Interviewer: The target is a DUF4404 family protein from Gammaproteobacteria, possibly just one domain of it: MSKERIRELLGQLKEEIRRTDVDDELQAMMGELDADIHGVIENEEDVSAVVDRAKELEADFATRHPAAAGFFREVIDLLVRMGI

The starting design is an 84-residue minibinder: SDEIEEDIIEILRLMIRFLRSFREFVREKKRRVERGEGSEEDLEELERYIRRMIRFMRLLIRLLLRIIRELFEEEKRERERRRN

Co-folded model of the target and the binder:
Amino acid sequence: MSKERIRELLGQLKEEIRRTDVDDELQAMMGELDADIHGVIENEEDVSAVVDRAKELEADFATRHPAAAGFFREVIDLLVRMGI
Amino acid sequence: SDEIEEDIIEILRLMIRFLRSFREFVREKKRRVERGEGSEEDLEELERYIRRMIRFMRLLIRLLLRIIRELFEEEKRERERRRN
């Protein structure tokens, strides 16, 4: 059962978010990520909208920040592979 | 469903690795500010990229949590049907 692995990875992700030291405004945004993981956020994003946003970000980041562009490409590939 | 769970695990691992790299990105911005390096335009652009990355991670986390929740609720309902 992969359920315990997913919980463990969500815990690790939460910890990495907490370790990220950003400016006060951005710290509030990082706190929103942590709250989303713990909370009952019911805002549901359409999968195609997330893929489209990732494609936009991949293009925008490609020249100046290729590691970030790579992340967006890998996410796109995985979401497409899931059949959504 | 086993394939979807494996894809979710892979995305979570990717996000954890990306966040570790992202933290260095934020630290580099802070080091440049402290040393007086980089133009105001360069630092503002970097800040915008950081905001866009955080916003996308939030969208992706919300999508993943929805998929995980739906998957586990379907398993729970199937167990209840077998008992009835």

How does it sit?

Designer: Every structure and binding outcome here is predicted by computer, not measured. The binder lays two helices against a largely helical target. The first covers target Ile6, Leu9, Leu13, Phe71 and Leu78, and the second runs across target Met29, Leu33, Val50 and Leu57. Salt bridges flank these hydrophobic contacts. Each variant is compared with the incumbent, the best design so far.

Interviewer: Binder Glu47 lies near target Asp23, and binder Phe56 nestles among target Val50, Arg53, Ala54, Leu57, Phe71, Phe72 and Val75. Good or bad for binding: p.Glu47Met with p.Phe56Ile?

Designer: Bad, by prediction. Met47 reaches target Val22, but Ile56 loses target Val50, Phe71 and Val75. The smaller, branched side chain probably underfills the pocket.

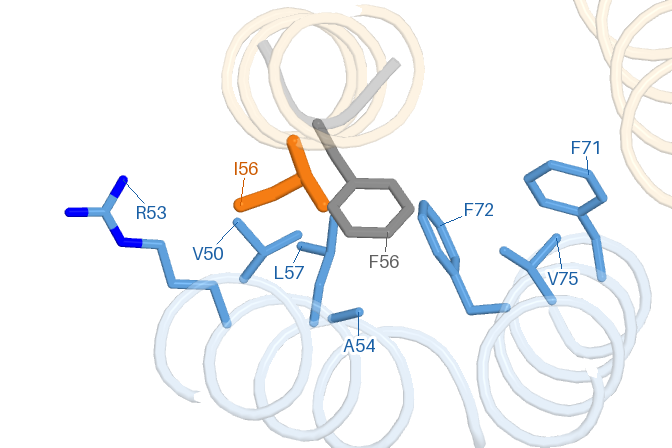
Binder p.Phe56Ile among target Val50, Leu57, Phe71 and Val75, with the old side chain gray, the new one orange and target residues blue. The close-ups each come from a single predicted structure, whose polar contacts are dashed; the discussion ignores those that don't recur across predictions.

Interviewer: Binder Arg13 touches target Leu9 and sits near target Arg5. Does p.Arg13Glu, together with p.Glu47Met again, strengthen binding?

Designer: Yes, it strengthens predicted binding, and this variant becomes the incumbent. Glu13 bridges to target Arg5, while Met47 trades the neighbouring acid for contact with target Val22. Removing two like-charge pairings probably helps, though neither substitution is tested alone.

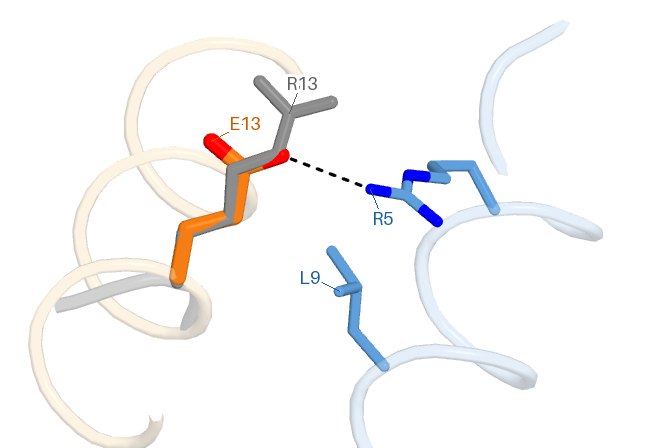
Binder p.Arg13Glu beside target Arg5 and Leu9.

Interviewer: What's the binding outcome of p.Ile4Met, p.Leu14Phe, p.Glu45Ala and p.Arg51Met? In order, the old residues graze target Met82, touch Phe71 and Glu74, pair with Arg64, and pair with Asp23 and Glu25.

Designer: A large predicted reduction. Met4 settles against target Met82 and Phe14 keeps its neighbours, but Ala45 and Met51 cannot form salt bridges. Those losses likely outweigh the added packing.

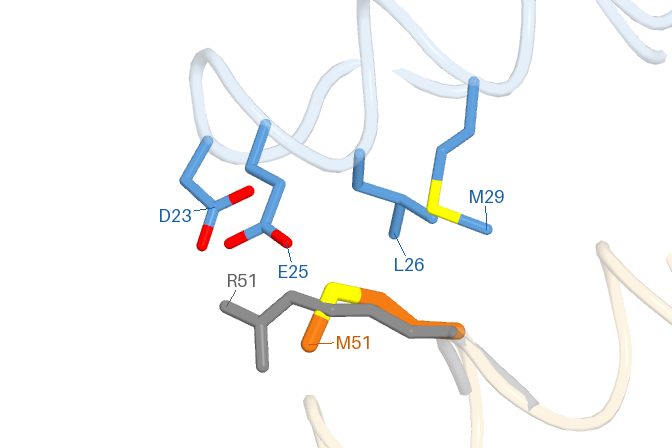
Binder p.Arg51Met near target Asp23, Glu25, Leu26 and Met29.

Interviewer: Binder Phe56 occupies its pocket, and binder Leu60 touches target Val75 and Leu79. Good or bad: p.Phe56Leu with p.Leu60Phe?

Designer: Very bad, as modelled. Leu56 loses target Phe71 and Val75, while Phe60 finds no new partner. A ring one turn along the helix apparently cannot replace the one at 56.

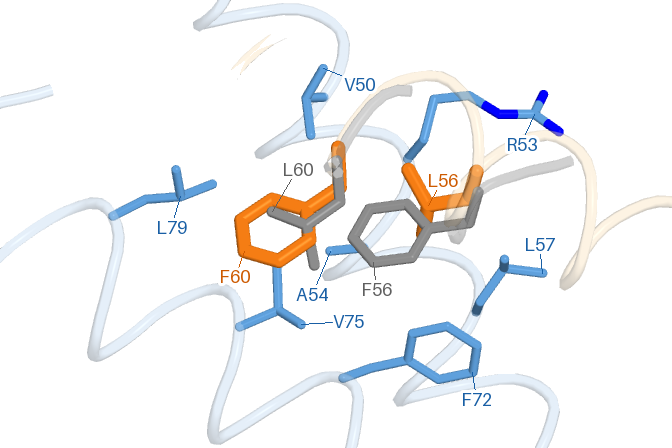
Binder p.Phe56Leu and p.Leu60Phe among target Val50, Leu57, Phe72, Val75 and Leu79.

Interviewer: Do p.Asp2Val, p.Met15Val, p.Phe56Ile and p.Arg58Asn strengthen binding? Binder Asp2 has no lasting contact, Met15 touches target Leu13 and Phe71, Phe56 sits as before, and Arg58 pairs with target Glu32 and Asp36.

Designer: No, predicted binding gets much weaker. Val2 stays free, Val15 loses target Leu13, Ile56 again loses part of the pocket, and Asn58 holds nothing steadily. Shorter side chains seem to cost both packing and charge pairing.

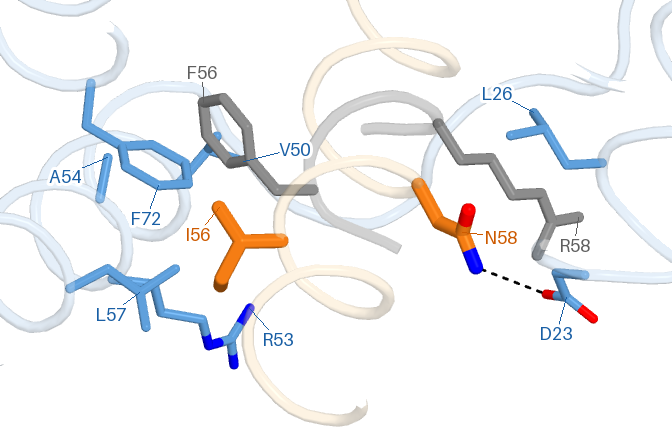
Binder p.Phe56Ile and p.Arg58Asn, with target Val50, Arg53, Leu57 and Phe72.

Interviewer: What's the outcome of p.Ile4Glu, p.Leu12Ile, p.Val33Ile and p.Gly38Glu? Binder Ile4 skims target Met82, Leu12 touches target Leu9 and Leu10, and the other two have no steady partner.

Designer: A predicted reduction. Ile12 adds target Leu13 and the other three gain nothing, so the contacts don't explain it well. Binder Gly38 lies in a loop, where losing glycine's flexibility might matter.

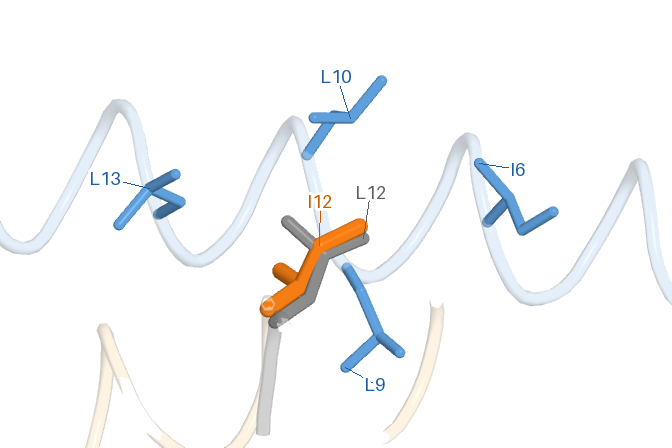
Binder p.Leu12Ile beside target Ile6, Leu9, Leu10 and Leu13.

Interviewer: Binder Arg58 pairs with target Glu32 and Asp36, and binder Leu60 rests on target Val75 and Leu79. Good or bad: p.Arg58Lys with p.Leu60Gln?

Designer: Very bad in the prediction, which yields no reliable arrangement to read contacts from. Lysine keeps the charge but may span two acids less well, and glutamine would put a polar group against hydrophobic residues.

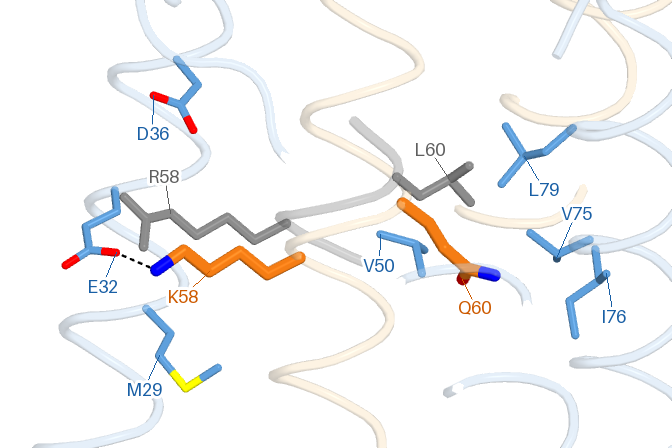
Binder p.Arg58Lys and p.Leu60Gln, with target Glu32, Asp36, Val75 and Leu79.

Interviewer: Do p.Ile11Val, p.Tyr49Ser, p.Arg62Ser and p.Ile67Trp strengthen binding? Binder Ile11 touches target Leu78 and Leu79, Tyr49 lies on target Phe61, Arg64 and His65, Arg62 pairs with target Asp36 and Glu45, and Ile67 meets target Ile84.

Designer: No, binding is expected to be far weaker. Ser49 hydrogen-bonds to target Asp60 and Arg64, and Trp67 reaches target Val47, Leu79 and Met82. But Val11 loses target Leu79, Ser49 covers less surface and Ser62 forfeits both salt bridges, which probably costs more.

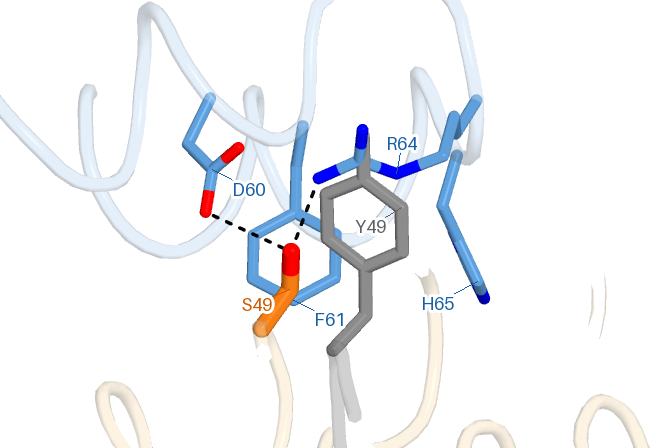
Binder p.Tyr49Ser near target Asp60, Phe61, Arg64 and His65.

Interviewer: What's the outcome of p.Arg20Phe, p.Arg52Phe, p.Met57Phe and p.Leu63Tyr? In order, the old residues pair with target Glu16, pair with Asp60, touch Phe71, and touch Glu45, Val47 and Val50.

Designer: A reduction in modelled binding. Phe57 keeps its partner and Tyr63 reaches target Leu79, but Phe20 and Phe52 only brush the target. Exchanging salt bridges for poorly seated rings is the likely cost.

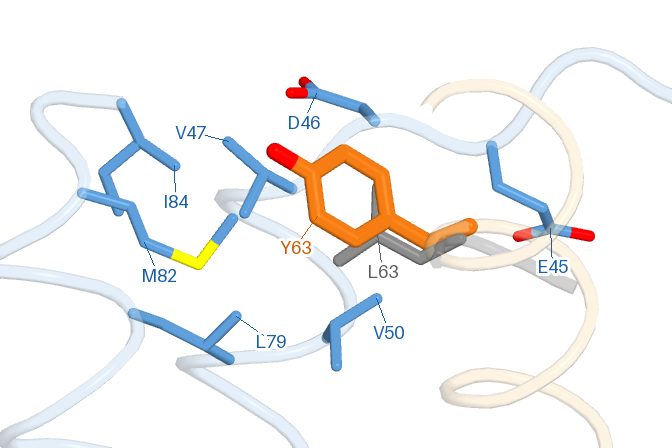
Binder p.Leu63Tyr near target Glu45, Val47, Val50 and Leu79.

Interviewer: Binder Leu12 touches target Leu9 and Leu10, and binder Leu46 touches target His65. Good or bad: p.Leu12Ile with p.Leu46Phe?

Designer: Neither good nor bad, by prediction, so the incumbent stays. Ile12 again adds target Leu13 and Phe46 keeps target His65, while binder Arg62 loses its bridge to target Asp36. Both sites seem to tolerate these hydrophobic swaps.

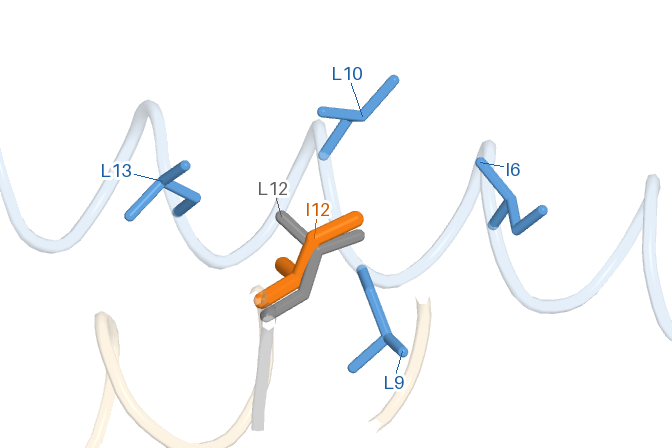
Binder p.Leu12Ile with target Leu9, Leu10 and Leu13.

Interviewer: Do p.Ile16Val, p.Ile67Phe, p.Phe72Ile and p.Glu75Ile strengthen binding? Binder Ile16 touches target Leu9, Gln12 and Leu13, and Ile67 meets target Ile84. Binder Phe72 lies against target Lys3, which Glu75 pairs with.

Designer: No, computed binding gets much weaker. Phe67 adds target Val47 and Met82, but Val16 loses target Leu9 and Lys3 is nearly abandoned. Binder Glu5 and Ile8 also leave target Ile6, suggesting a looser hold on the target's first helix.

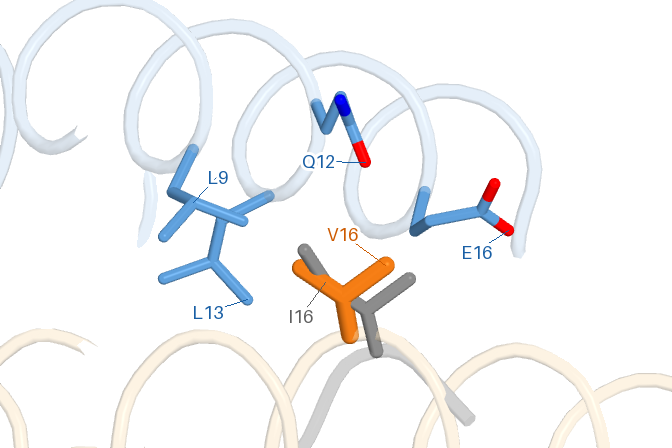
Binder p.Ile16Val beside target Leu9, Gln12, Leu13 and Glu16.

Interviewer: What's the outcome of p.Glu10Tyr, p.Arg20Glu, p.Arg62Ile and p.Leu63Trp? Binder Glu10 pairs with target Arg81, Arg20 with target Glu16, and Arg62 with target Asp36 and Glu45. Binder Leu63 touches target Glu45, Val47 and Val50.

Designer: A predicted reduction. Tyr10 hydrogen-bonds to target Glu74, and Trp63 extends to target Leu79, Met82 and Ile84. However, all those salt bridges go, and Glu20 now faces an acid. Extra hydrophobic contact apparently cannot compensate.

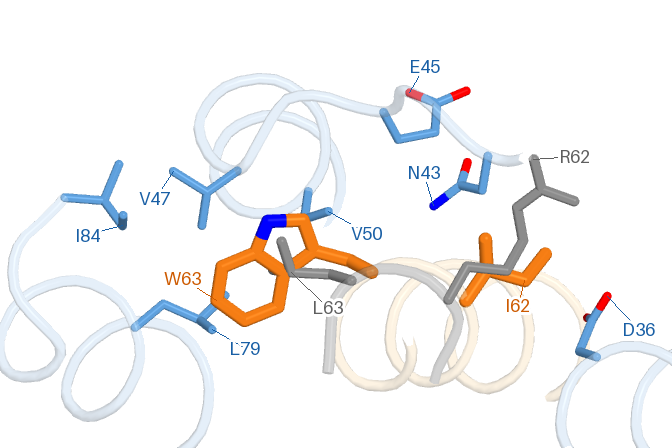
Binder p.Leu63Trp and p.Arg62Ile near target Asp36, Glu45, Val47, Val50 and Leu79.

Interviewer: Binder Leu14 touches target Phe71 and Glu74, and Arg23 pairs with target Glu16 close to target Arg19. Binder Glu24 has no steady partner, and Leu59 touches target Glu45. Good or bad: p.Leu14Ile, p.Arg23Leu, p.Glu24Asp and p.Leu59Tyr?

Designer: Good, as predicted, making this the new incumbent. Ile14 keeps the same neighbours, Asp24 stays free, and Leu23 and Tyr59 make only glancing contact. Elsewhere, binder Arg17 bridges to target Glu74, Phe18 meets target Gly70, and Leu19 meets target Met30. Relief of repulsion from target Arg19 and a small resettling of the first helix may contribute, but no single substitution can be credited.

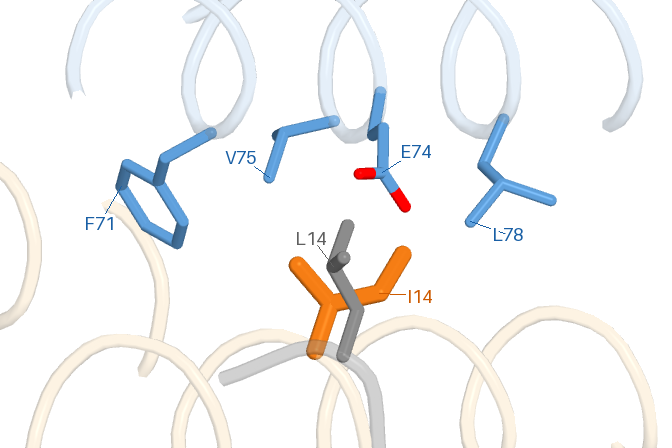
Binder p.Leu14Ile beside target Phe71, Glu74, Val75 and Leu78.

Interviewer: Do p.Glu13Asp, p.Arg20Lys, p.Tyr49Lys and p.Arg62Trp strengthen binding? In order, the old residues pair with target Arg5, pair with Glu16, cover Phe61, Arg64 and His65, and pair with Asp36 and Glu45.

Designer: No, predicted binding gets far weaker, with no trustworthy placement of the binder. The first two keep their charges but change reach. More drastically, Lys49 would bring positive charge toward target Arg64, and Trp62 would put an uncharged ring among acids.

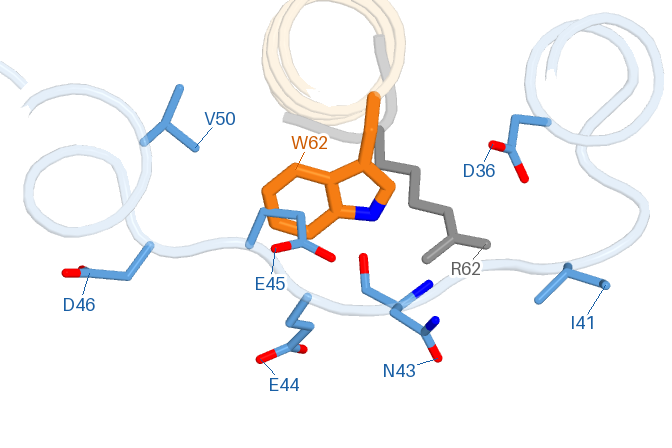
Binder p.Arg62Trp, laid onto the earlier design's pose, near target Asp36, Asn43 and Glu45.

Interviewer: What's the outcome of p.Phe18Leu, p.Lys30Ile, p.Met53Glu and p.Arg58His? Binder Phe18 touches target Gly70, Phe71 and Glu74, and Lys30 hydrogen-bonds to target Val22's backbone. Binder Met53 sits against target Phe61, Phe71 and Phe72, and Arg58 pairs with target Glu32 and Asp36.

Designer: A large predicted reduction, and the binding position is again uncertain. Plausibly, Glu53 buries a charge among aromatic rings, while the shorter, mostly neutral His58 serves two acids poorly.

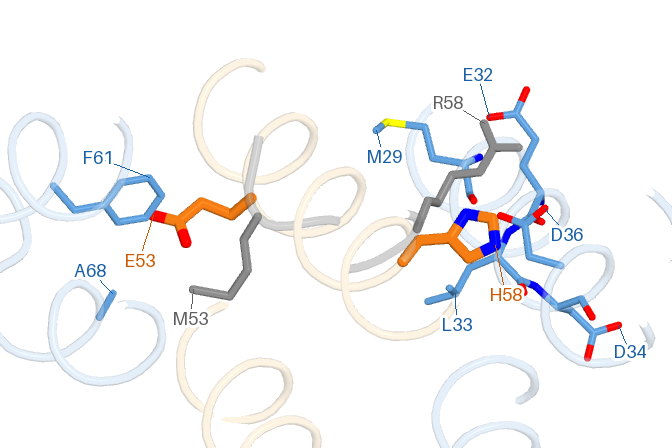
Binder p.Arg58His and p.Met53Glu, laid onto the earlier design's pose, with target Glu32, Asp36 and Phe61.

Interviewer: Binder Arg51 pairs with target Asp23 and Glu25, and binder Leu63 touches target Glu45, Val47 and Val50. Good or bad: p.Arg51Asn with p.Leu63Asp?

Designer: Very bad, according to the prediction. Asn51 keeps only target Met29, and Asp63 hardly reaches the valines. Losing the bridges and placing an acid on a hydrophobic patch probably both hurt.

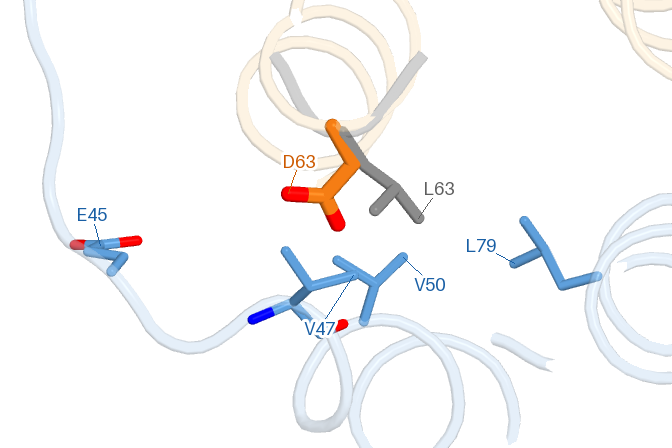
Binder p.Leu63Asp near target Glu45, Val47, Val50 and Leu79.

Interviewer: Which design is best overall?

Designer: The one carrying p.Arg13Glu, p.Leu14Ile, p.Arg23Leu, p.Glu24Asp, p.Glu47Met and p.Leu59Tyr. It is predicted to bind far better than the start, with a confidently modelled interface.

Its sequence is: SDEIEEDIIEILEIMIRFLRSFLDFVREKKRRVERGEGSEEDLEELMRYIRRMIRFMRYLIRLLLRIIRELFEEEKRERERRRN

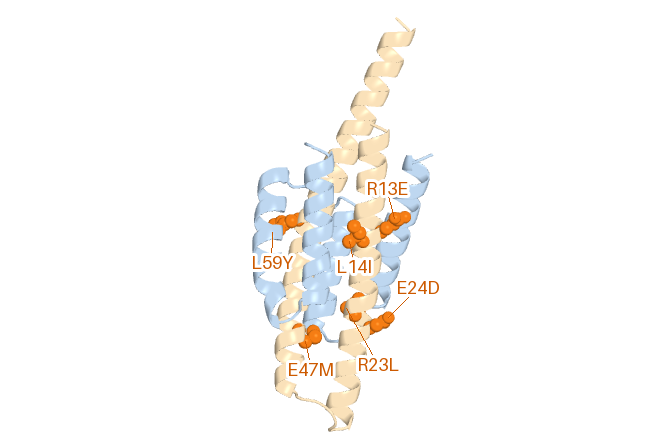
The whole final complex, target pale blue and binder pale orange, with side chains that differ from the start as orange spheres.

Interviewer: So what does this target want from a binder?

Designer: The predictions favor a well-filled hydrophobic core edged by matched charges, though substitutions came in groups, so individual roles are inferred. In the core they favor phenylalanine at binder position 56, in the pocket lined by target Val50, Leu57, Phe71, Phe72 and Val75. Nonpolar binder residues support it: Ile11, Met15, Ile16, Phe18, Met53, Leu60 and Leu63.

Around the edge they favor binder arginines at 20 for target Glu16, at 51 for Asp23 and Glu25, at 58 for Glu32 and Asp36, and at 62 for Asp36 and Glu45. Binder glutamates at 10, 13, 45 and 75 suit target Arg81, Arg5, Arg64 and Lys3, respectively.

They disfavor shrinking core side chains, putting polar groups on hydrophobic patches, facing like charges, and giving up salt bridges merely to add bulk.